# Designing a minibinder against holo-[acyl-carrier-protein] synthase

The target is holo-[acyl-carrier-protein] synthase from a Nitrospinota bacterium; the chain shown may be one domain of it. This enzyme family attaches the phosphopantetheine arm that acyl carrier proteins need to work.

Target sequence: MIDFSATLAGGPAIRAGVDICSQYRIRHAAERHGERFIHQVFTEREIAYCSTQADPYPSYTARFAAKEAVMKLLGKGVWVIPFTNVEVGRGAEGRPFIILTGKAEELARELGIKSMDVTISHEKDGYAVAFVTALADPKKPSSGR

The binder is an 84-residue helical minibinder.

Starting design: MDEVERRFEKLFALLRQYQAGDKEARSVIQYALMMLIDAIPGDEELERELDEVLRIFSASPDAAAEVVRRELRRLLRAYRRRFA

Here is the predicted structure of the unmutated complex.
């Protein structure tokens, strides 16, 4: 029997986070709080990209889900980490990637995170799902700074 | 304690962190205020007062932090009288 409640000694630790977010939730928050909500959650680069689209809300929803998934992976939530500390960038072919700053970056370093990847799926008028994985040094790493 | 009261309590803790020098708590407080407003069960006056708190804090976080804390305590008591 292998008990996976603890990471095997000496191997890399695997972390994951997933989030499902409805477009309705994001539209509703933006309608209620106006641009303050958008600027509070999304970085200027994210807003610049999403605003180029005829309907920006699928892209906002996807990024919100990704931010939440990262926060779950880090083991802290919106009461600790500003949303803008997690940015979803666009790489080659529009492939999403994660940029961490501030408290999110500090926590990732404390956890020994060495790499992070994200994948996003969404429906035109429904939900976005974001799945984030990371590899970290073994727990309480001698390298953790 | 219900969910609205928990959100008030978390805001008090965040304001203490902010005043103790945690500058990134500013952004967390602003979002937390939006979440608190959303949790209010259909009381337009309380929602408007909380929106004013958000506006004041956002405009001058350092100068307004103590006033904002005092107003949140008053609004928590008002909430308890109406709903809790």
């Amino acid at each position: 029997m292998i008990d996976f409640s603890a990471t095997l000694a000496g191997g890399p630790a695997i972390r994951a986070g997933v989030d499902i977010c409805s477009q309705y939730r994001i539209r509703h928050a933006a309608e209620r709080h106006g641009e303050r909500f958008i600027h509070q959650v999304f970085t200027e680069r994210e807003i610049a990209y999403c605003s180029t689209q005829a309907d920006p809300y699928p892209s906002y929803t996807a990024r919100f889900a990704a931010k939440e998934a990262v926060m779950k992976l880090l083991g802290k939530g919106v009461w600790v980490i500003p949303f803008t500390n997690v940015e979803v960038g666009r790489g080659a072919e529009g492939r999403p990637f994660i940029i961490l700053t501030g408290k999110a970056e500090e926590l990732a370093r404390e956890l020994g995170i060495k790499s992070m990847d994200v994948t996003i799926s969404h429906e035109k008028d429904g939900y976005a799902v974001a799945f984030v994985t990371a590899l970290a040094d073994p727990k309480k790493p001698s390298s953790g700074r | 304690m219900d969910e609205v009261e928990r959100r008030f309590e978390k805001l008090f803790a965040l304001l203490r962190q902010y005043q103790a020098g945690d500058k990134e708590a500013r952004s967390v407080i602003q979002y937390a205020l939006m979440m608190l407003i959303d949790a209010i069960p259909g009381d337009e006056e309380l929602e408007r007062e909380l929106d004013e708190v958000l506006r004041i804090f956002s405009a001058s976080p350092d100068a307004a932090a103590e006033v904002v804390r005092r107003e949140l305590r008053r609004l928590l008591r008002a909430y308890r009288r109406r709903f809790a």

## How the starting design sits

Helix 2 of the binder does most of the work, with helices 1 and 3 on either side. It faces two parts of the target: a loop running from Val78 to Pro82, with Trp79 prominent, and a helix running from Arg32 to Val41. Binder residues Arg7, Lys10, Leu14, Val28 and Ala32 all touch Trp79. Tyr31 reaches Phe37, Val41, Val78 and Phe83, while Met34 covers His33, Arg36, Phe37 and Gln40. Around them are polar contacts: Ser27 with Gln40, Asp38 and Glu47 with Arg32, Asp51 with Arg36, and Asp22 and Glu24 with Lys103.

Every structure and outcome here is computed, not measured, so real binding could differ from what the models predict.

## The Trp79 loop

The opening variant, A32L + R55N, ranked about level with the baseline, which stayed as it was. Ala32, on helix 2, lay against the target's Trp79, and the larger Leu32 did the same. On helix 3, Arg55 had only a marginal contact with Arg36; Asn55 made a hydrogen bond to it. The contacts don't show why this brought no predicted gain.

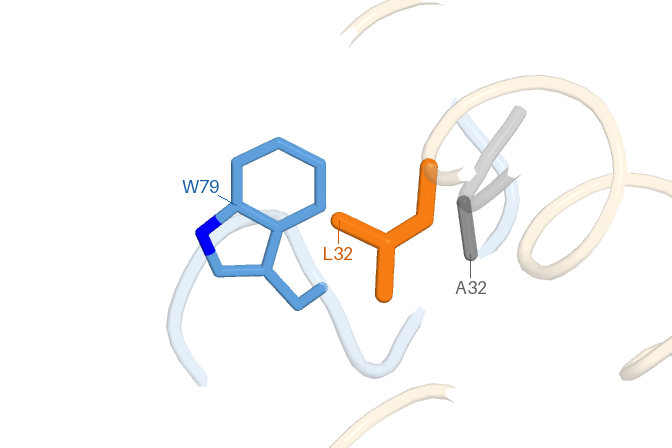
Close-up of A32L beside target residue Trp79, with the old side chain in gray, the new one in orange and the target in blue. These views use one predicted model apiece and draw its polar contacts as dashes; a bond that most other predictions lack is treated as absent in the text.

Next came V28L + Q30I + A64Q, which ranked higher and became the baseline. Val28 had touched Trp79 and Pro82; Leu28 touched those two plus Val80 and Ile81. Ile30 kept the contact Gln30 had made with Gln40, and residue 64 had no steady contact with the target before or after. Glu24 lost its hydrogen bond to the backbone of Lys103. Leucine's extra size probably suits this nonpolar loop, but the three edits came together, so none can claim the credit.

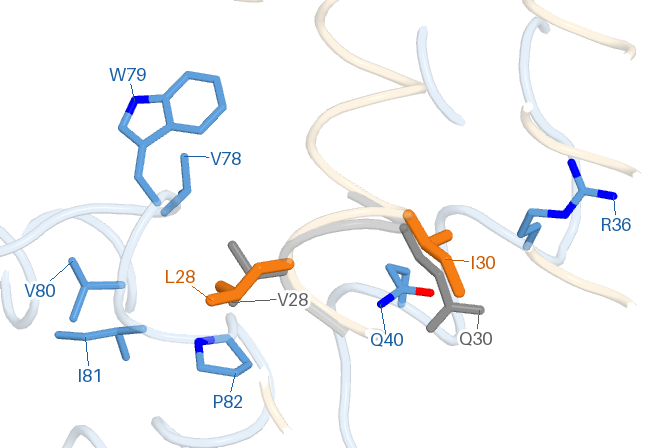
Close-up of V28L and Q30I near target residues Trp79, Val80, Ile81, Pro82 and Gln40.

The variant L28F + A32E + I37R ranked far lower, and the baseline was kept. In that baseline, Leu28 covered the loop, Ala32 touched Trp79 and Ile37 lay against His33. The model could not place the changed binder with confidence, so its new contacts can't be read. One plausible factor is charge: Glu32 and Arg37 both replaced nonpolar side chains at the interface.

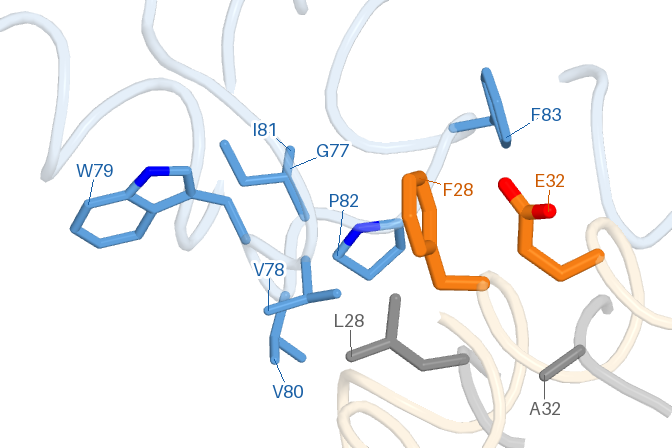
Close-up of L28F and A32E near target residues Trp79, Val80, Ile81 and Pro82.

## The helix from Arg32 to Val41

K10Q + M34S + L54E was expected to hurt binding badly, and it was not carried forward. Lys10 had touched Trp79, Met34 had spanned His33, Arg36, Phe37 and Gln40, and Leu54 had rested on Arg36. Again the model gave no trustworthy placement. Serine is much smaller than methionine and probably could not cover the same four residues, though the other two edits may share the blame.

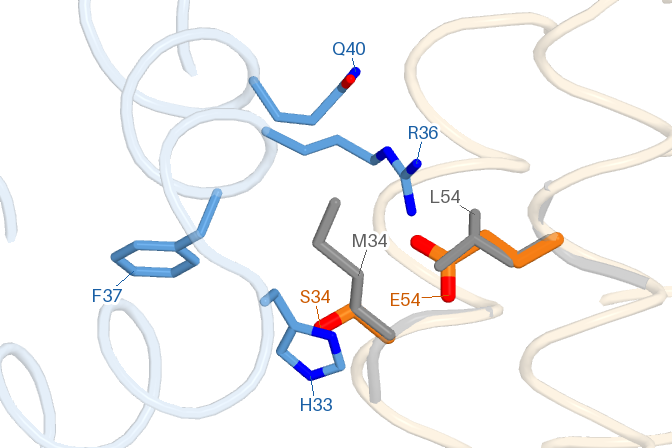
Close-up of M34S and L54E, laid onto the earlier design's pose, near target residues His33, Arg36, Phe37 and Gln40.

With K10I + I30H + D51Q, the modelled interaction became much weaker, and the baseline stood. Ile10 still touched Trp79 and His30 still touched Gln40. Asp51, which by now paired with Arg32, gave way to a Gln51 that only grazed Arg36. Ser27 lost its hydrogen bonds to Gln40 and its contact with Pro82. Tyr31 gained contact with Trp79, and Met34 gained a backbone hydrogen bond to His33. The lost charge pair may have contributed, but the edits can't be separated.

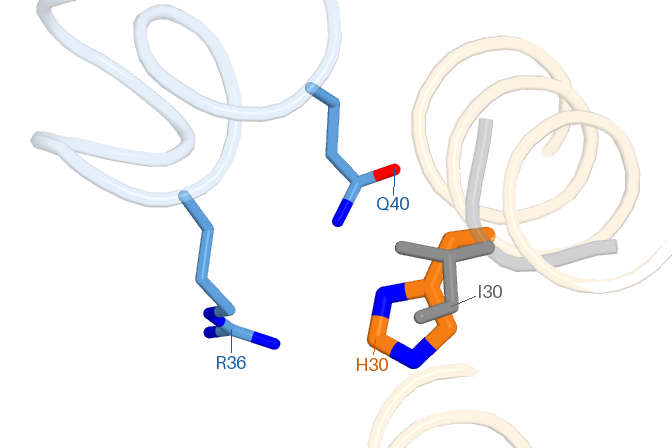
Close-up of I30H near target residues Arg36 and Gln40.

L14M + S27A + I37K also ranked far below the baseline and was dropped. Met14 kept the contact with Trp79. Ala27 kept its backbone hydrogen bond to Gln40 and its contact with Pro82, but lost the side-chain hydrogen bond to Gln40. Lys37 still lay against His33 and formed hydrogen bonds with Arg32, yet it also put a second positive charge close to that arginine. Repulsion there is a likely cost. It apparently outweighed new contacts from Glu24 to Pro82 and the Lys103 backbone, and from Ile30 to Arg36.

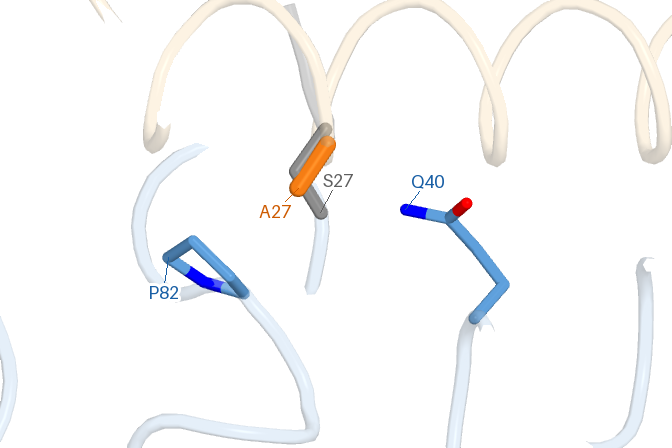
Close-up of S27A near target residues Gln40 and Pro82.

## From Lys103 to Phe83

E24W + L28I + D38P ranked lower, a plain drop rather than a collapse, and the baseline was unchanged. Trp24 touched Pro82 and Gly102 as well as Lys103, where Glu24 had touched only Lys103. Ile28 matched all of Leu28's contacts. Pro38 lost both the hydrogen bond and the packing that Asp38 had made with His33. Met35 also came away from Val78 and Trp79, and Tyr31 from Gln40, while Met34 gained a backbone hydrogen bond to His33. Losing a polar partner for His33 may be part of the reason.

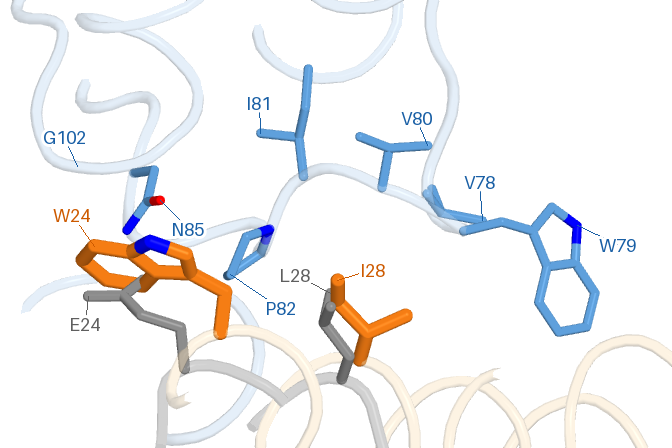
Close-up of L28I and E24W near target residues Trp79, Val80, Ile81, Pro82 and Gly102.

L14I + Y31W + L54Y was predicted to be far worse, so nothing was carried forward. Ile14 still met Trp79 and Tyr54 still met Arg36. Trp31 kept Tyr31's contacts with Phe37, Val41, Val78 and Phe83, but not the one with Gln40. Ser27 lost its side-chain hydrogen bond to Gln40 and its contact with Pro82. These modest losses don't fully explain so large a fall.

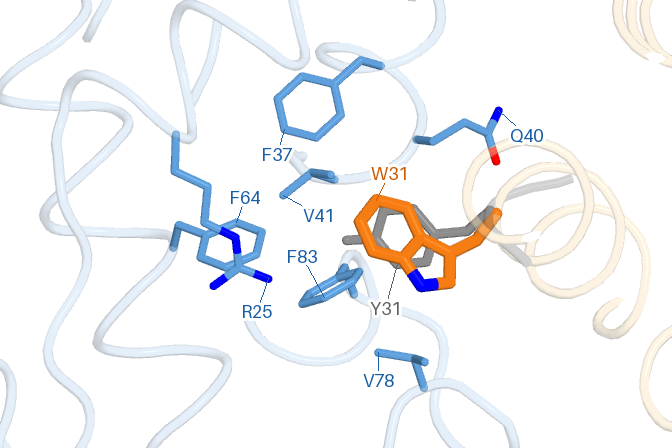
Close-up of Y31W near target residues Phe37, Gln40, Val41, Val78 and Phe83.

## Trp79 and Arg36

R7K + R55E ranked higher and became the new baseline. On helix 1, Lys7 lay against Trp79 just as Arg7 had. On helix 3, Arg55 had made no steady contact, whereas Glu55 formed a salt bridge with the target's Arg36. Swapping a like charge for an opposite one is the likelier source of the gain, though the edits were not tested apart.

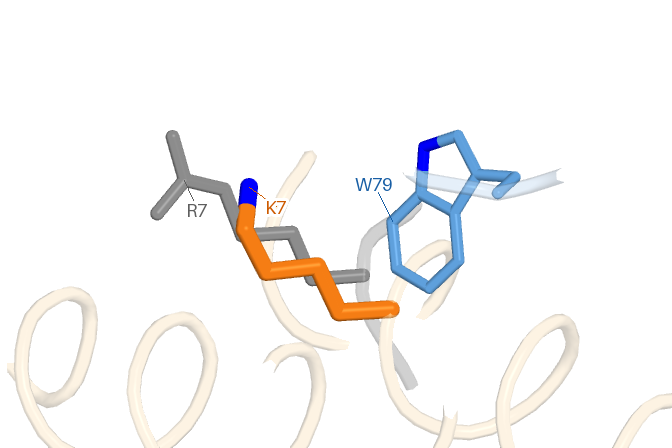
Close-up of R7K beside target residue Trp79.

K7Q + S27W + I30L ranked far lower, leaving the baseline in place. Lys7 had touched Trp79, Ser27 had bonded to Gln40 and touched Pro82, and Ile30 had rested on Arg36 and Gln40. The changed binder had no reliable modelled position. Tryptophan is far bulkier than serine, and there may have been no room for it so close to the target.

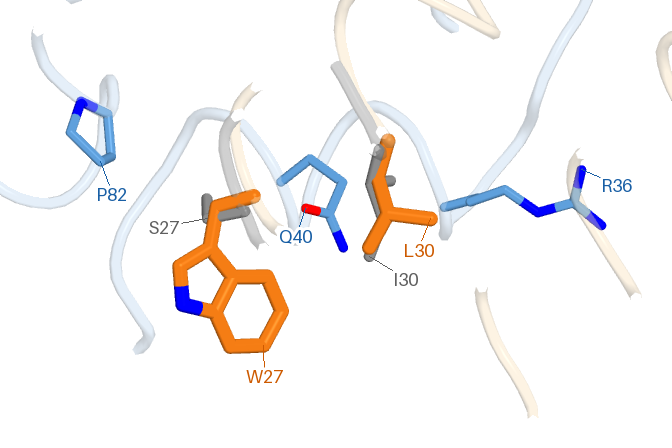
Close-up of S27W and I30L near target residues Arg36, Gln40 and Pro82.

D51G + L54Q came out about even, and the baseline was retained. Gly51 gave up Asp51's salt bridge with Arg32, but Asp38 formed one with the same arginine. Gln54 kept Leu54's contact with Arg36 and added a hydrogen bond. The replacement charge pair may have offset the lost one.

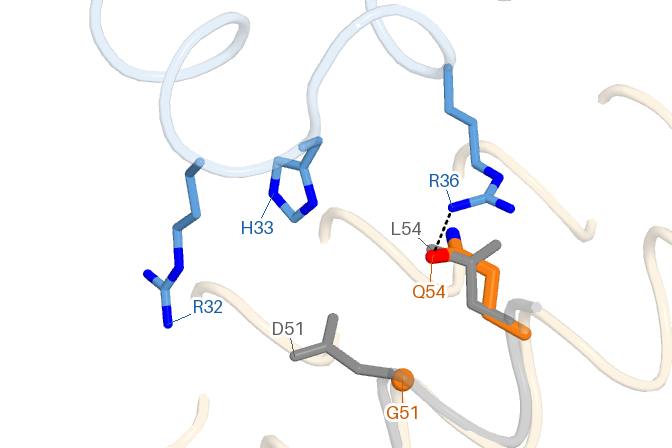
Close-up of L54Q and D51G near target residues Arg32, His33 and Arg36.

## The middle of helix 2

A32G, made alone, ranked higher and was carried forward, so the gain belongs to this edit. Gly32 barely met Trp79, where Ala32 had rested against it. In exchange, Leu11 on helix 1 gained contact with Trp79. The smaller residue probably left room for that.

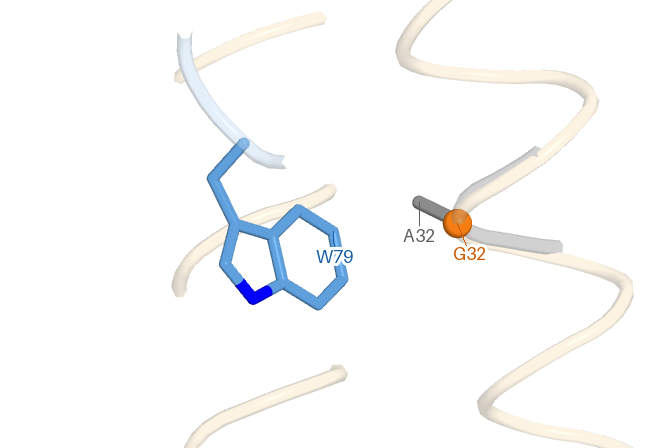
Close-up of A32G beside target residue Trp79.

M35I, also made alone, ranked about the same, and the baseline kept its methionine. Met35 had touched Val78 and Trp79; Ile35 held on to Trp79 only. Both side chains are nonpolar, which may be why the swap mattered so little.

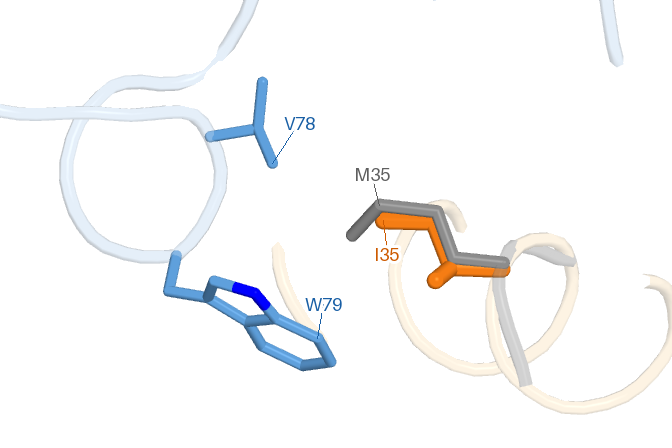
Close-up of M35I near target residues Val78 and Trp79.

G32I + L54G was expected to weaken binding severely, and it was rejected. Ile32 lay against Trp79, but Lys7, Leu11 and Leu14 all lost their contacts with it. Gly54 had little left of Leu54's contact with Arg36. Asp22 and Glu24 did gain contacts with Lys103. The bulk of Ile32 may have displaced helix 1's side chains from Trp79, although L54G could also have contributed.

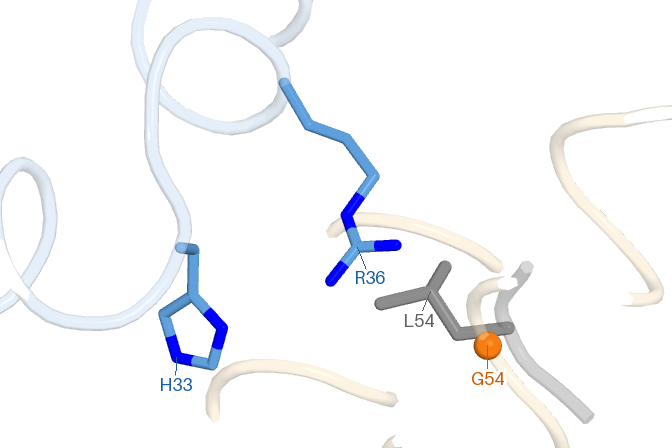
Close-up of L54G near target residues His33 and Arg36.

M34D + M35I ranked far lower, and the baseline held. Since M35I alone had made little difference, most of the fall points to M34D. Asp34 bonded to His33 and formed a salt bridge with Arg36, but lost Met34's contacts with Phe37 and Gln40. Asp38 gained a salt bridge with Arg32 as Asp51 lost its own; Ser27 lost its hydrogen bond to Gln40, and Ile37 its contact with His33. A small charged side chain is probably a poor substitute for methionine beside Phe37.

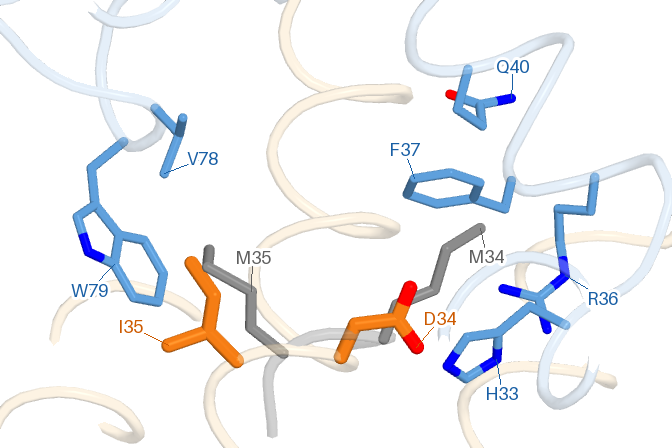
Close-up of M34D and M35I near target residues His33, Arg36, Phe37, Gln40 and Trp79.

## Helix 1 and the end of helix 3

L14Y + S58W ranked far below the baseline and was not kept. Tyr14 stayed against Trp79 and added a hydrogen bond to its backbone. Trp58 lay against Arg36 and Gln40 but lost the hydrogen bond Ser58 had made to Arg36. The contacts alone don't account for a drop this large.

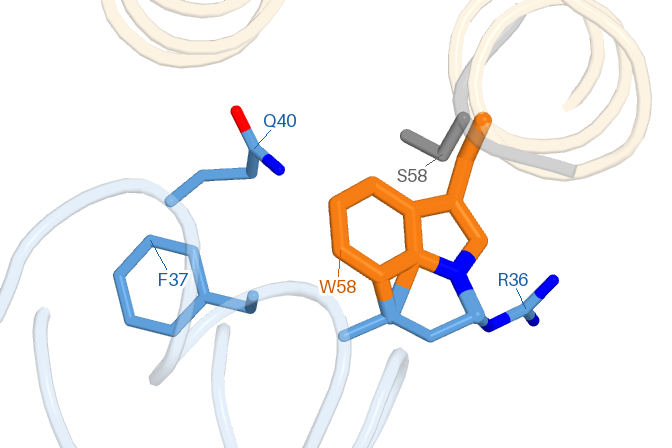
Close-up of S58W, with the old binder laid onto the new pose, near target residues Arg36, Phe37 and Gln40.

## The final design

The best design overall was the baseline that A32G produced. It differs from the start by R7K, V28L, Q30I, A32G, R55E and A64Q, and it ranks far higher, with a confidently modelled interface.

Final design: MDEVERKFEKLFALLRQYQAGDKEARSLIIYGLMMLIDAIPGDEELERELDEVLEIFSASPDAQAEVVRRELRRLLRAYRRRFA

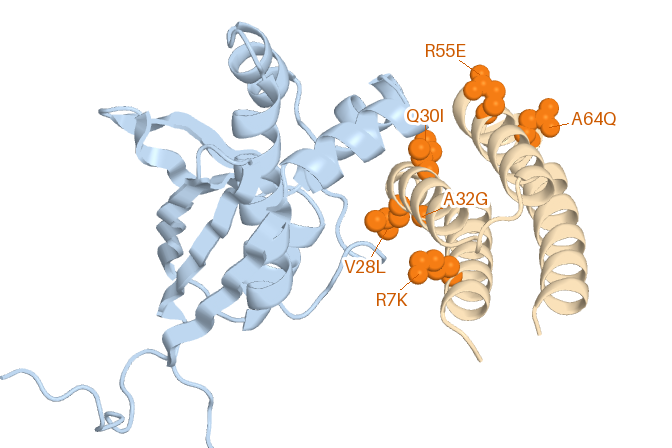
The whole final complex, with the target in pale blue, the binder in pale orange and the side chains that differ from the start shown as orange spheres.

## What this target wants from a binder

The predictions favor a nonpolar center. Leu28 covers the loop from Trp79 to Pro82, Tyr31 reaches Phe37, Val41, Val78 and Phe83, and Met34 spans His33 to Gln40. Met34 has the clearest support, since aspartate there appears costly even with a new salt bridge. Position 35 accepts methionine or isoleucine.

Trp79 needs several partners at once. Lys7, Lys10, Leu11 and Leu14 share it, and glycine at 32 is favored over alanine. Filling position 32 with a bulkier side chain never helped.

The target's arginines favor acidic or small polar neighbors. Glu55 pairs with Arg36, Asp51 with Arg32, and Ser58 bonds to Arg36. Asp51 looks replaceable if Asp38 can take over its pairing. Lysine or arginine at 37, close to Arg32, appeared only in variants that ranked far lower, so a nonpolar residue looks safer there.

Ser27 is best kept small and polar beside Gln40 and Pro82, though its replacements were only tested alongside other edits. The same doubt covers the changes at positions 10, 14, 30, 31 and 54. More broadly, an added contact did not reliably bring a better rank: the predictions favor edits that leave neighboring contacts intact.